Mutating a minibinder against a bacterial cupin domain

The binder covered a broad surface of a bacterial Cupin type-1 domain-containing protein. Much of that surface consisted of loops rich in glycine and proline, with short helices and strands contributing both charged and nonpolar side chains. The starting design was a 91-residue helical minibinder that laid its fourth helix across the site, with further contacts from its first and third helices. All structures and outcomes described here came from model predictions, and none was measured in an experiment.

Target sequence: MKKYVCSRCIALLVAFSALAATQSPKGATYITEEQVKAINASPGVDRQIVSVDIGKLNEAVGIIHRGPTGAPAAAAAGRGAAAAPAAAAQPCGEQATTPPAGGTPGGISHDHQTETYVIISGGGTLVTGGHIVNGRKSAPDSDVTKVLNGPSCSGIIAGNDVVKRMVKAGDIVIIPATVPHGWTDITDHVDYLSVRPDPDRVLPAGYVNPIIKK

Starting binder sequence: GDDEEVDLSDIAEDLEELSSLKNIRAMLIKQFGVDASEVNKLFREAKKDKLAGIEHIREVVKKAGGVDSMARAQLEQYLDVLQSVVQYRQQ

Predicted complex (target, then binder):
């Protein structure tokens, strides 16, 4: 009565070894300050530097630059009627006819991706937690969904459990998947790295930003 | 004329929007290869109706060929965030 010794068990052993060898990381990946600065000088806000297969998941690193947040445009009241957004965007989060007072617009959450922010210069107020109101889901066929953050929801951050904290160079913030986050009160700028554990392997392993690619 | 560069300070309500619009313009020209006169048309539309302008830019970005998918993704996310900000302020 030898139920454990079958040809399938032997085949599983061989396949198991081959899979482990092909998915293991080969060594360290280095990103220099000069490379970060070169990419940070390019247009855009969020620029991916690399994505590396580290075995159980891909790990990506991006560099983000945000300029100052401005004074409210109270004197610009009555700007033209808002056009209805092009339809077809899936709603996400809470839907509200009256947007919440004191909410933080420009928030985002990622369904499956954690971000670790490492602030390298400047600062501002990081808003985290709560939930998204009047959100727009990233389209399934968009490159945001396919090669950057995976499924994401963009909208207004609101709720009783929202945390607003000033952060500065040297601070680190771990923002788990699903947690809304956004910025306010940037007086000059903020530059930060985002380290992104990528269990869904959205960004293909081996990505290197063209600016630093040979 | 259609070749005149739009003053983005006429569209932006604050420094964040202004910085955002400058970055979007630079990315459209440098990374997406959109002709400068077409970019000017997009921003003239955004001046008249910001949400409609954002959606038109999103469609240009979605349909652009030969563009690095990472660059497209970053601009798409940026447009999503900007749209949320504009919608909140126009309530």
């Amino acid at each position: 009565m030898k139920k454990y010794v079958c040809s399938r068990c032997i085949a599983l052993l061989v396949a198991f070894s081959a899979l482990a060898a092909t998915q293991s990381p080969k060594g360290a990946t280095y990103i220099t300050e000069e490379q970060v600065k070169a990419i940070n000088a390019s247009p855009g806000v969020d620029r991916q530097i690399v994505s590396v297969d580290i075995g159980k998941l891909n790990e990506a690193v991006g560099i983000i630059h945000r300029g100052p947040t401005g004074a409210p445009a109270a004197a610009a009241a009555g700007r033209g009627a808002a056009a209805a957004p092009a339809a077809a965007a899936q709603p996400c989060g809470e839907q509200a006819t009256t947007p919440p007072a004191g909410g933080t617009p420009g928030g985002i959450s990622h369904d499956h991706q954690t971000e670790t922010y490492v602030i390298i210069s400047g600062g501002g107020t990081l808003v985290t937690g709560g939930h998204i109101v009047n959100g727009r889901k990233s389209a399934p066929d968009s490159d945001v969904t396919k090669v950057l953050n995976g499924p994401s929801c963009s909208g207004i951050i609101a709720g009783n459990d929202v945390v607003k904290r000033m952060v500065k160079a040297g601070d680190i913030v771990i923002i788990p998947a699903t947690v809304p986050h956004g910025w306010t009160d940037i007086t000059d700028h903020v530059d930060y790295l985002s380290v992104r554990p990528d269990p869904d392997r959205v960004l293909p392993a081996g990505y290197v930003n063209p600016i630093i690619k040979k | 004329g259609d070749d005149e560069e739009v003053d983005l300070s006429d569209i932006a309500e604050d420094l964040e929007e202004l910085s955002s619009l400058k970055n979007i313009r630079a990315m459209l020209i440098k990374q997406f290869g959109v002709d400068a006169s077409e970019v000017n048309k997009l921003f003239r539309e955004a001046k008249k109706d910001k949400l409609a302008g954002i959606e038109h830019i999103r469609e240009v970005v979605k349909k652009a060929g030969g563009v690095d998918s990472m660059a497209r993704a970053q601009l798409e996310q940026y447009l999503d965030v900007l749209q949320s900000v504009v919608q909140y302020r126009q309530q």

The first step mutated the binder from Q to D at position 74, in the fourth helix. Q74 had packed against target D46, R47 and L148 and hydrogen bonded to the backbone of D46. The variant was expected to be a much stronger binder than the starting design, and it became the best design so far. D74 lay against target G44, V45 and D46, hydrogen bonding to the backbone of the latter two. Binder E16, N23 and Q31 also gained hydrogen bonds to the target backbone, at G70, G44 and P43 respectively. A short carboxylate is well suited to accepting bonds from a loop's backbone NH groups, and this fit probably helped seat the first helix as well.

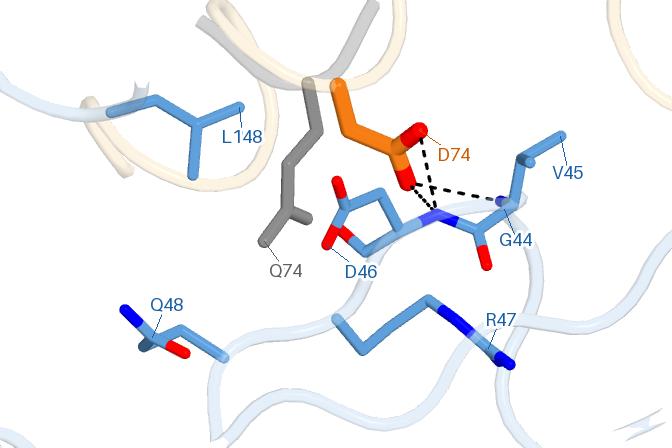
Q to D at position 74 beside target G44, V45, D46, R47 and L148, with the old side chain in gray, the new one in orange and target residues in blue. Here and below, any dashes link polar atoms that lie close in one sampled model; the text follows the consensus of the predictions, so the two can differ.

The second step changed S to I at position 84, farther along the same helix, where the serine had hydrogen bonded to the backbone of target G106 and G155. A much weaker binder was expected, so S84 stayed. The isoleucine found no steady contact, the binder shifted, and packing was lost between binder M70 and target Q48 and between binder E76 and target D143. A bulky, branched side chain with no hydroxyl probably could neither fit this close to the target backbone nor bond with it.

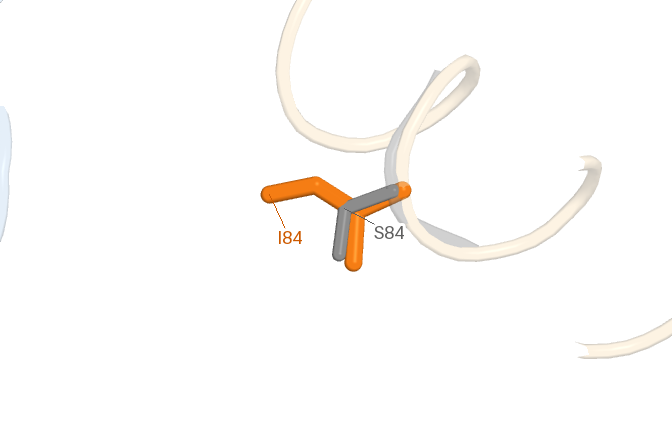
S to I at position 84, with the old binder overlaid on the new pose and no target residue near enough to be drawn.

Next came M to P at position 70, near the start of the fourth helix. M70 had reached among target Q48, V147, P204 and Y207. This variant was expected to bind far more weakly than the best design so far and was dropped. P70 kept only Q48 and Y207. Binder D68 and S69 picked up packing nearby, but binder E16 lost its hydrogen bond to target G70 and binder A73 lost contact with target V144. The compact proline ring likely could not fill the largely nonpolar patch that the long, flexible methionine had occupied.

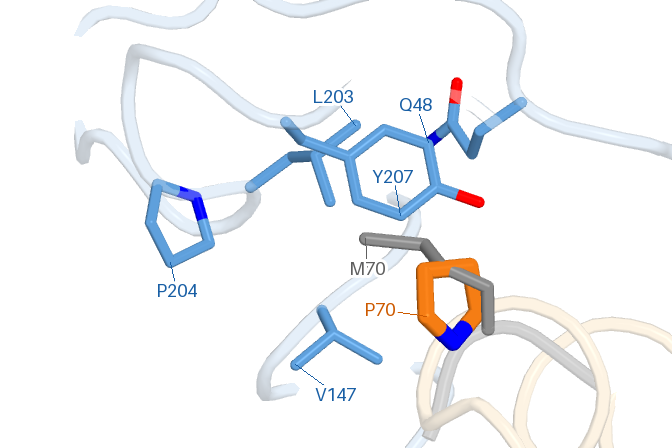
M to P at position 70, shown with target Q48, V147, P204 and Y207.

The fourth step combined N to Q at position 23, Q to E at position 87, R to A at position 89 and Q to A at position 90. N23, in the first helix, had packed on target G44 and bonded to its backbone. In the fourth helix, R89 had grazed target G70, while Q87 and Q90 had no steady partners. The result was expected to be a much weaker binder and was set aside. Q23 kept the hydrogen bond but not the packing, E87 had no lasting contact, and A89 and A90 only brushed target R79 and A81. The binder moved, and its E16 lost the bond to target G70. These modest contact changes did not single out a cause.

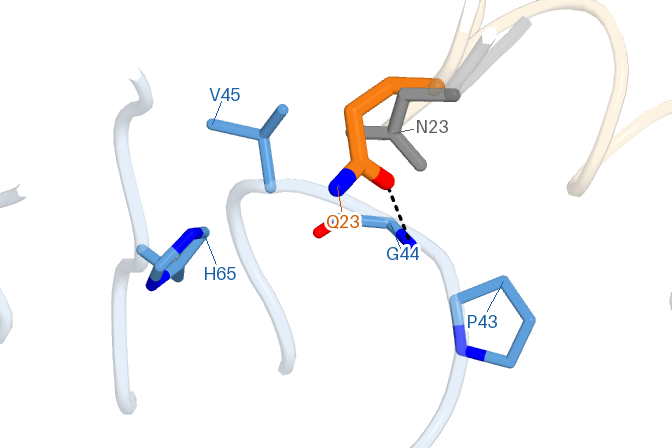
N to Q at position 23, near target P43, G44 and V45.

The fifth step made the mutations E to A at position 13, E to R at position 16, E to A at position 55 and E to K at position 76. E13 had no steady contact, E16 had touched target T69 and bonded to G70, and E55 had formed a salt bridge with target R136. E76 had packed on target S142 and D143 and bonded to the backbone of D143 and V144. Together the mutations were expected to make a far weaker binder, and none was kept. The variant could not be placed reliably on the target. Lysine cannot accept backbone hydrogen bonds as glutamate does, and alanine cannot form a salt bridge, so either loss may have contributed.

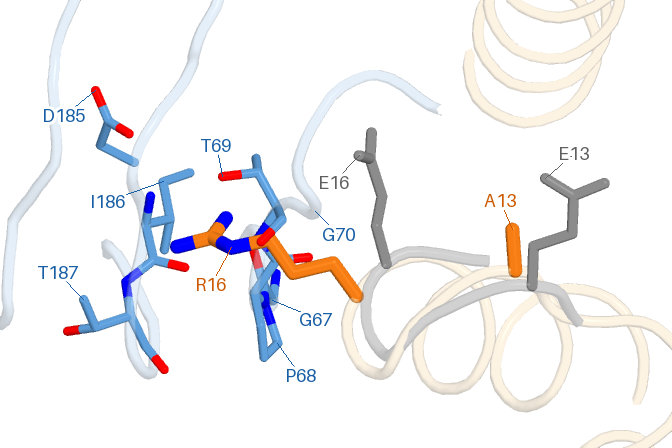
E to R at position 16 and E to A at position 13, overlaid on the earlier pose near target P68, T69 and G70.

In the sixth step the mutations were E to N at position 16, K to R at position 30, A to L at position 73 and Y to F at position 88. E16 had contacted target T69 and G70, K30 had rested on target P43, and A73 had fitted against target D143, V144 and L148. Y88 had packed on target P99, P105 and I156 and bonded to the backbone of P100 and G103. Again a much weaker binder was expected, and the set was discarded. No dependable arrangement of the complex emerged. Leucine may have crowded the space around position 73, although it was not tried alone.

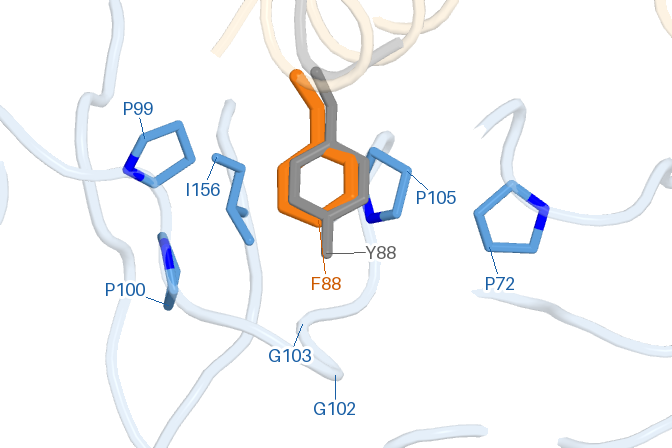
Y to F at position 88, overlaid on the earlier pose among target P99, P100, G103, P105 and I156.

The seventh step changed only E to L at position 16, in the first helix, replacing the glutamate that lay on target T69 and bonded to the backbone of G70. The variant was expected to be about as strong a binder as the best design so far, which remained in place. L16 still packed on T69 without the hydrogen bond. That bond appeared dispensable, or else the nonpolar packing made up for it.

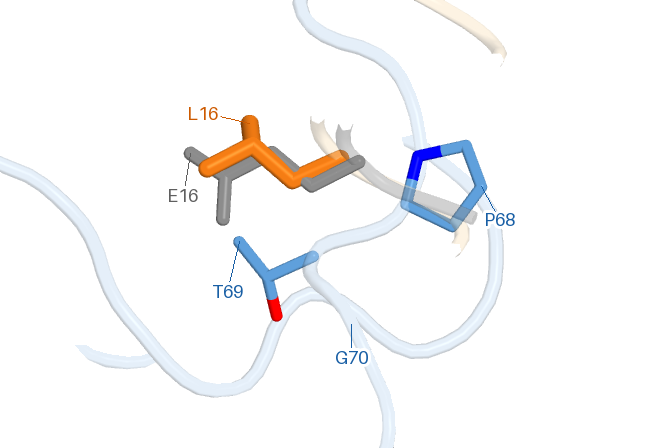
E to L at position 16, beside target P68, T69 and G70.

The eighth step took Y to F at position 88 on its own. The tyrosine had packed on target P99, P105 and I156 and bonded to the backbone of P100 and G103. Predicted binding was essentially unchanged, and Y88 was retained. F88 kept P105 and I156 while losing P99 and the hydrogen bonds. The ring therefore seemed to matter more than the hydroxyl, and this mutation alone was unlikely to explain the sixth step.

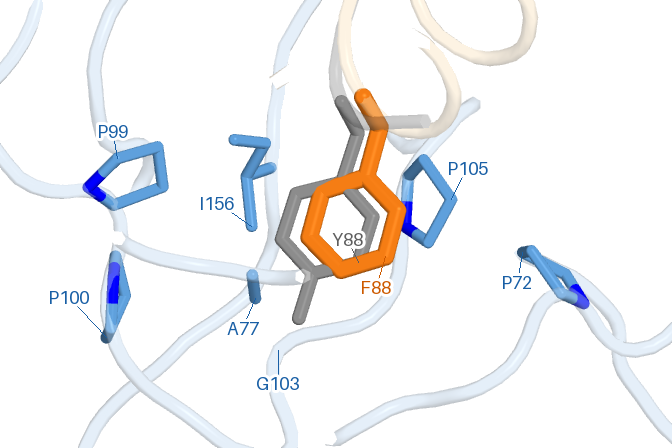
Y to F at position 88, shown with target P99, P100, G103, P105 and I156.

The ninth step was S to P at position 69, where the binder's fourth helix began. The serine had only skimmed target D143 and V147. This design was expected to be a stronger binder and took over as the best design so far. P69 packed on V147, while binder E16 gained packing with target P68 and G70, and binder Y88 with target G103. Proline sits comfortably at the start of a helix, and here it probably stiffened the backbone while offering a nonpolar face to the valine.

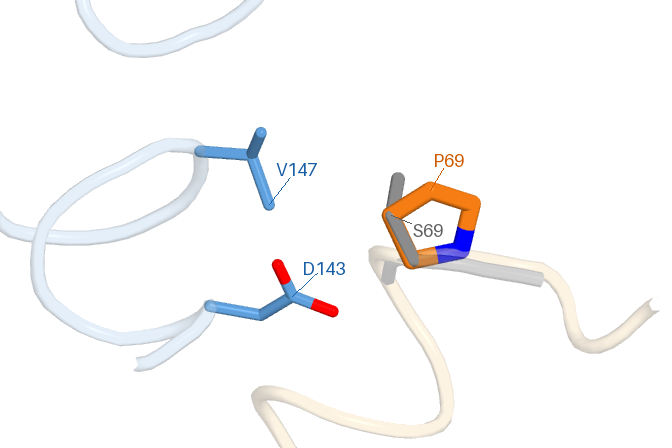
S to P at position 69, next to target D143 and V147.

The tenth step brought A to H at position 26, D to T at position 49, L to E at position 51 and E to P at position 76. A26 had packed on target P43, D49 had no steady partner, and L51 had just reached target A83. E76 had lain against target S142 and D143, bonding to the backbone of D143 and V144. The combination was expected to be a much weaker binder and went no further. Its placement on the target was uncertain. Proline at position 76 was a plausible contributor, since it removed the carboxylate and would tend to distort the helix beyond its first turn.

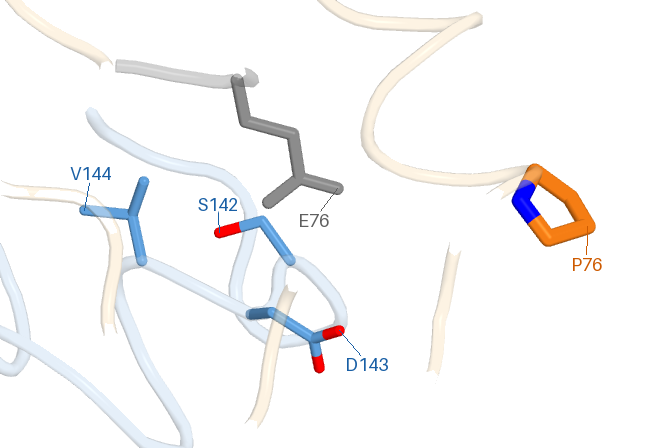
E to P at position 76, overlaid on the earlier pose with target S142, D143 and V144.

The eleventh step mutated E to K at position 16, M to K at position 70, Y to P at position 88 and R to K at position 89. E16 had contacted target P68, T69 and G70, and M70 had packed on target Q48, V147 and Y207. Y88 had lain among target P99, G103, P105 and I156, and R89 against target A73. Far weaker binding was expected, leaving the best design so far unchanged. No reliable complex was predicted. A charge in the methionine's nonpolar patch and a helix-breaking proline in place of the aromatic ring were both plausible causes.

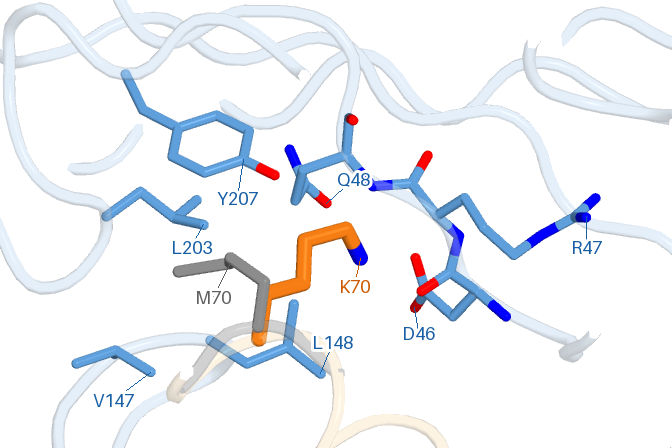
M to K at position 70, overlaid on the earlier pose near target Q48, V147, L148 and Y207.

The twelfth step paired R to V at position 58 and P to I at position 69 with Y to M at position 78 and Y to Q at position 88. R58, in the third helix, had sat near the like charge of target R136. P69 had packed on target V147, Y78 on target V45, and Y88 on target P99, G103, P105 and I156. This variant, too, was expected to be a much weaker binder and was not carried forward. It had no convincing position on the target. Losing the proline at 69 and the ring at 88 may have outweighed any relief of charge repulsion.

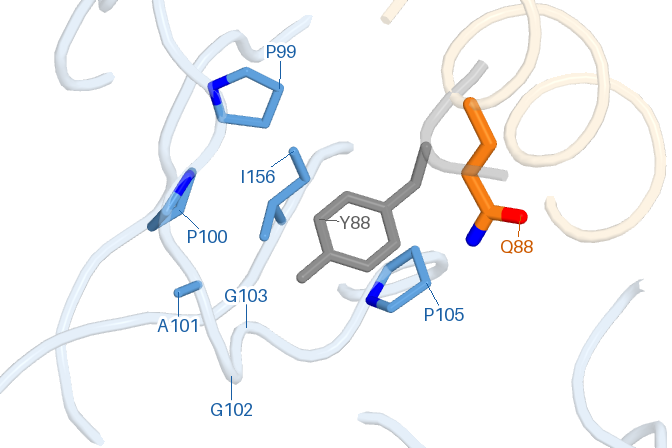
Y to Q at position 88, overlaid on the earlier pose among target P99, G103, P105 and I156.

The thirteenth step introduced Q to A at position 31, R to D at position 58, D to N at position 68 and Q to V at position 91. Q31 had bonded to the backbone of target P43, and R58 had been close to target R136. D68 had hydrogen bonded to target Y207, and the terminal Q91 had packed on target P99. The expectation was a far weaker binder, so these mutations were left behind. V91 kept P99, but A31, D58 and N68 made no steady contacts. The binder shifted, breaking the salt bridge from its K62 to target D141 and the packing of its E76 on target S142. Reversing the charge at position 58 produced no bridge to R136, and the scattered polar losses may have added up.

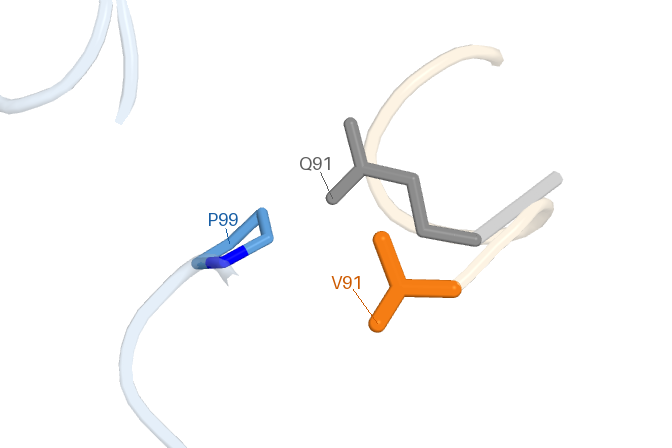
Q to V at position 91, beside target P99.

The fourteenth step comprised L to E at position 15, D to E at position 68, Y to T at position 78 and V to E at position 81. L15 had no steady contact, D68 had bonded to target Y207, Y78 had packed on target V45, and V81 on target G106. The variant was expected to be a stronger binder, and it became the best design so far with the whole set retained. E81 formed a salt bridge with target R66, and E15 packed on target P68. E68 only brushed target Y207 and P210, and T78 only brushed V45. Binder E16 lost its packing on P68, and binder N23 let go of target G44. The new charge pair was an attractive explanation, but no variant separated it from the other mutations.

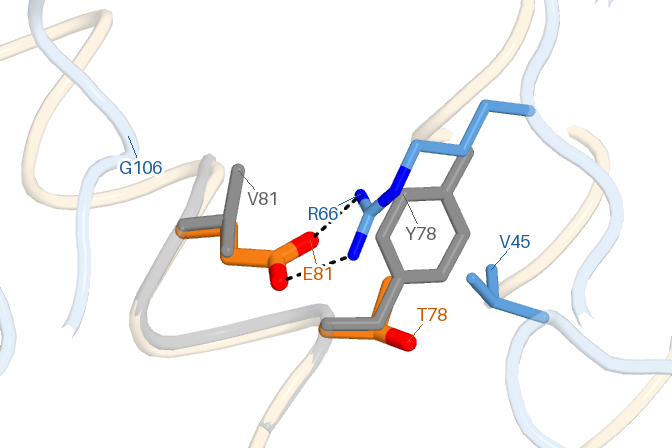
V to E at position 81 and Y to T at position 78, shown with target V45, R66 and G106.

The fifteenth step tried M to R at position 27, P to A at position 69, E to F at position 81 and S to V at position 84. M27 had packed on target P43 and G44, and P69 on target V147. E81 had paired with target R66, and S84 had bonded to the backbone of target G106 and G155. A much weaker binder was expected, and the mutations were not kept. The complex could not be modelled with confidence. Valine at 84 resembled the branched, nonpolar isoleucine of the second step, though the loss of the salt bridge or the other packing could also have mattered.

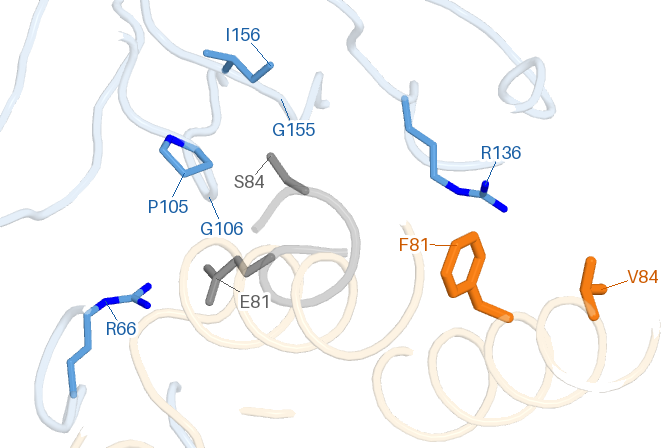
S to V at position 84 and E to F at position 81, overlaid on the earlier pose near target R66, G106 and G155.

The best design overall came from the fourteenth step and carried E15, E68, P69, D74, T78 and E81 in place of the starting residues. It was expected to be a much stronger binder than the starting design, and its interface was predicted with confidence.

Final binder sequence: GDDEEVDLSDIAEDEEELSSLKNIRAMLIKQFGVDASEVNKLFREAKKDKLAGIEHIREVVKKAGGVEPMARADLEQTLDELQSVVQYRQQ

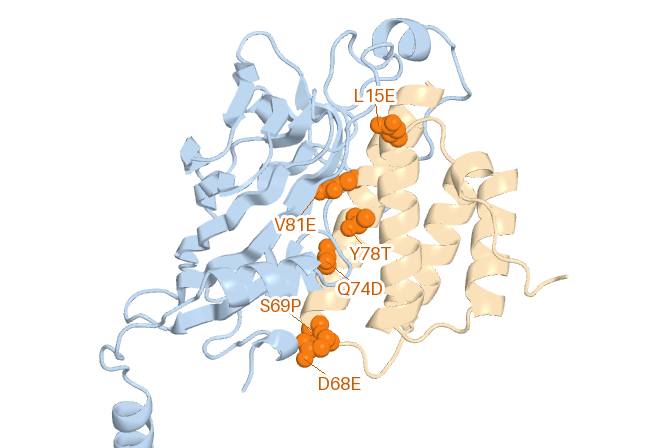
The whole final complex, with the target in pale blue, the binder in pale orange and the side chains that differ from the start as orange spheres.

The predictions favored a binder whose fourth helix carried most of the interface, using short polar side chains to meet the target's exposed backbone. The clearest cases were aspartate at binder position 74, against target G44 to D46, and serine at 84, against target G106 and G155. At the start of that helix they favored proline at 69 and a long nonpolar methionine at 70, both on target V147. An aromatic ring at 88, either tyrosine or phenylalanine, suited target P105 and I156, and binder position 16 accepted glutamate or leucine.

With less direct support, the predictions also favored a small alanine at binder position 73, glutamate at 76 against the backbone of target D143 and V144, and acidic residues facing the target's arginines: E81 at R66, and E55 and D80 at R136. They argued most plainly against branched nonpolar bulk at binder position 84 and proline at 70. Proline deeper in the fourth helix, lysine at 70 or 76 and loss of the ring at 88 also looked worth avoiding, though each was seen only alongside other mutations.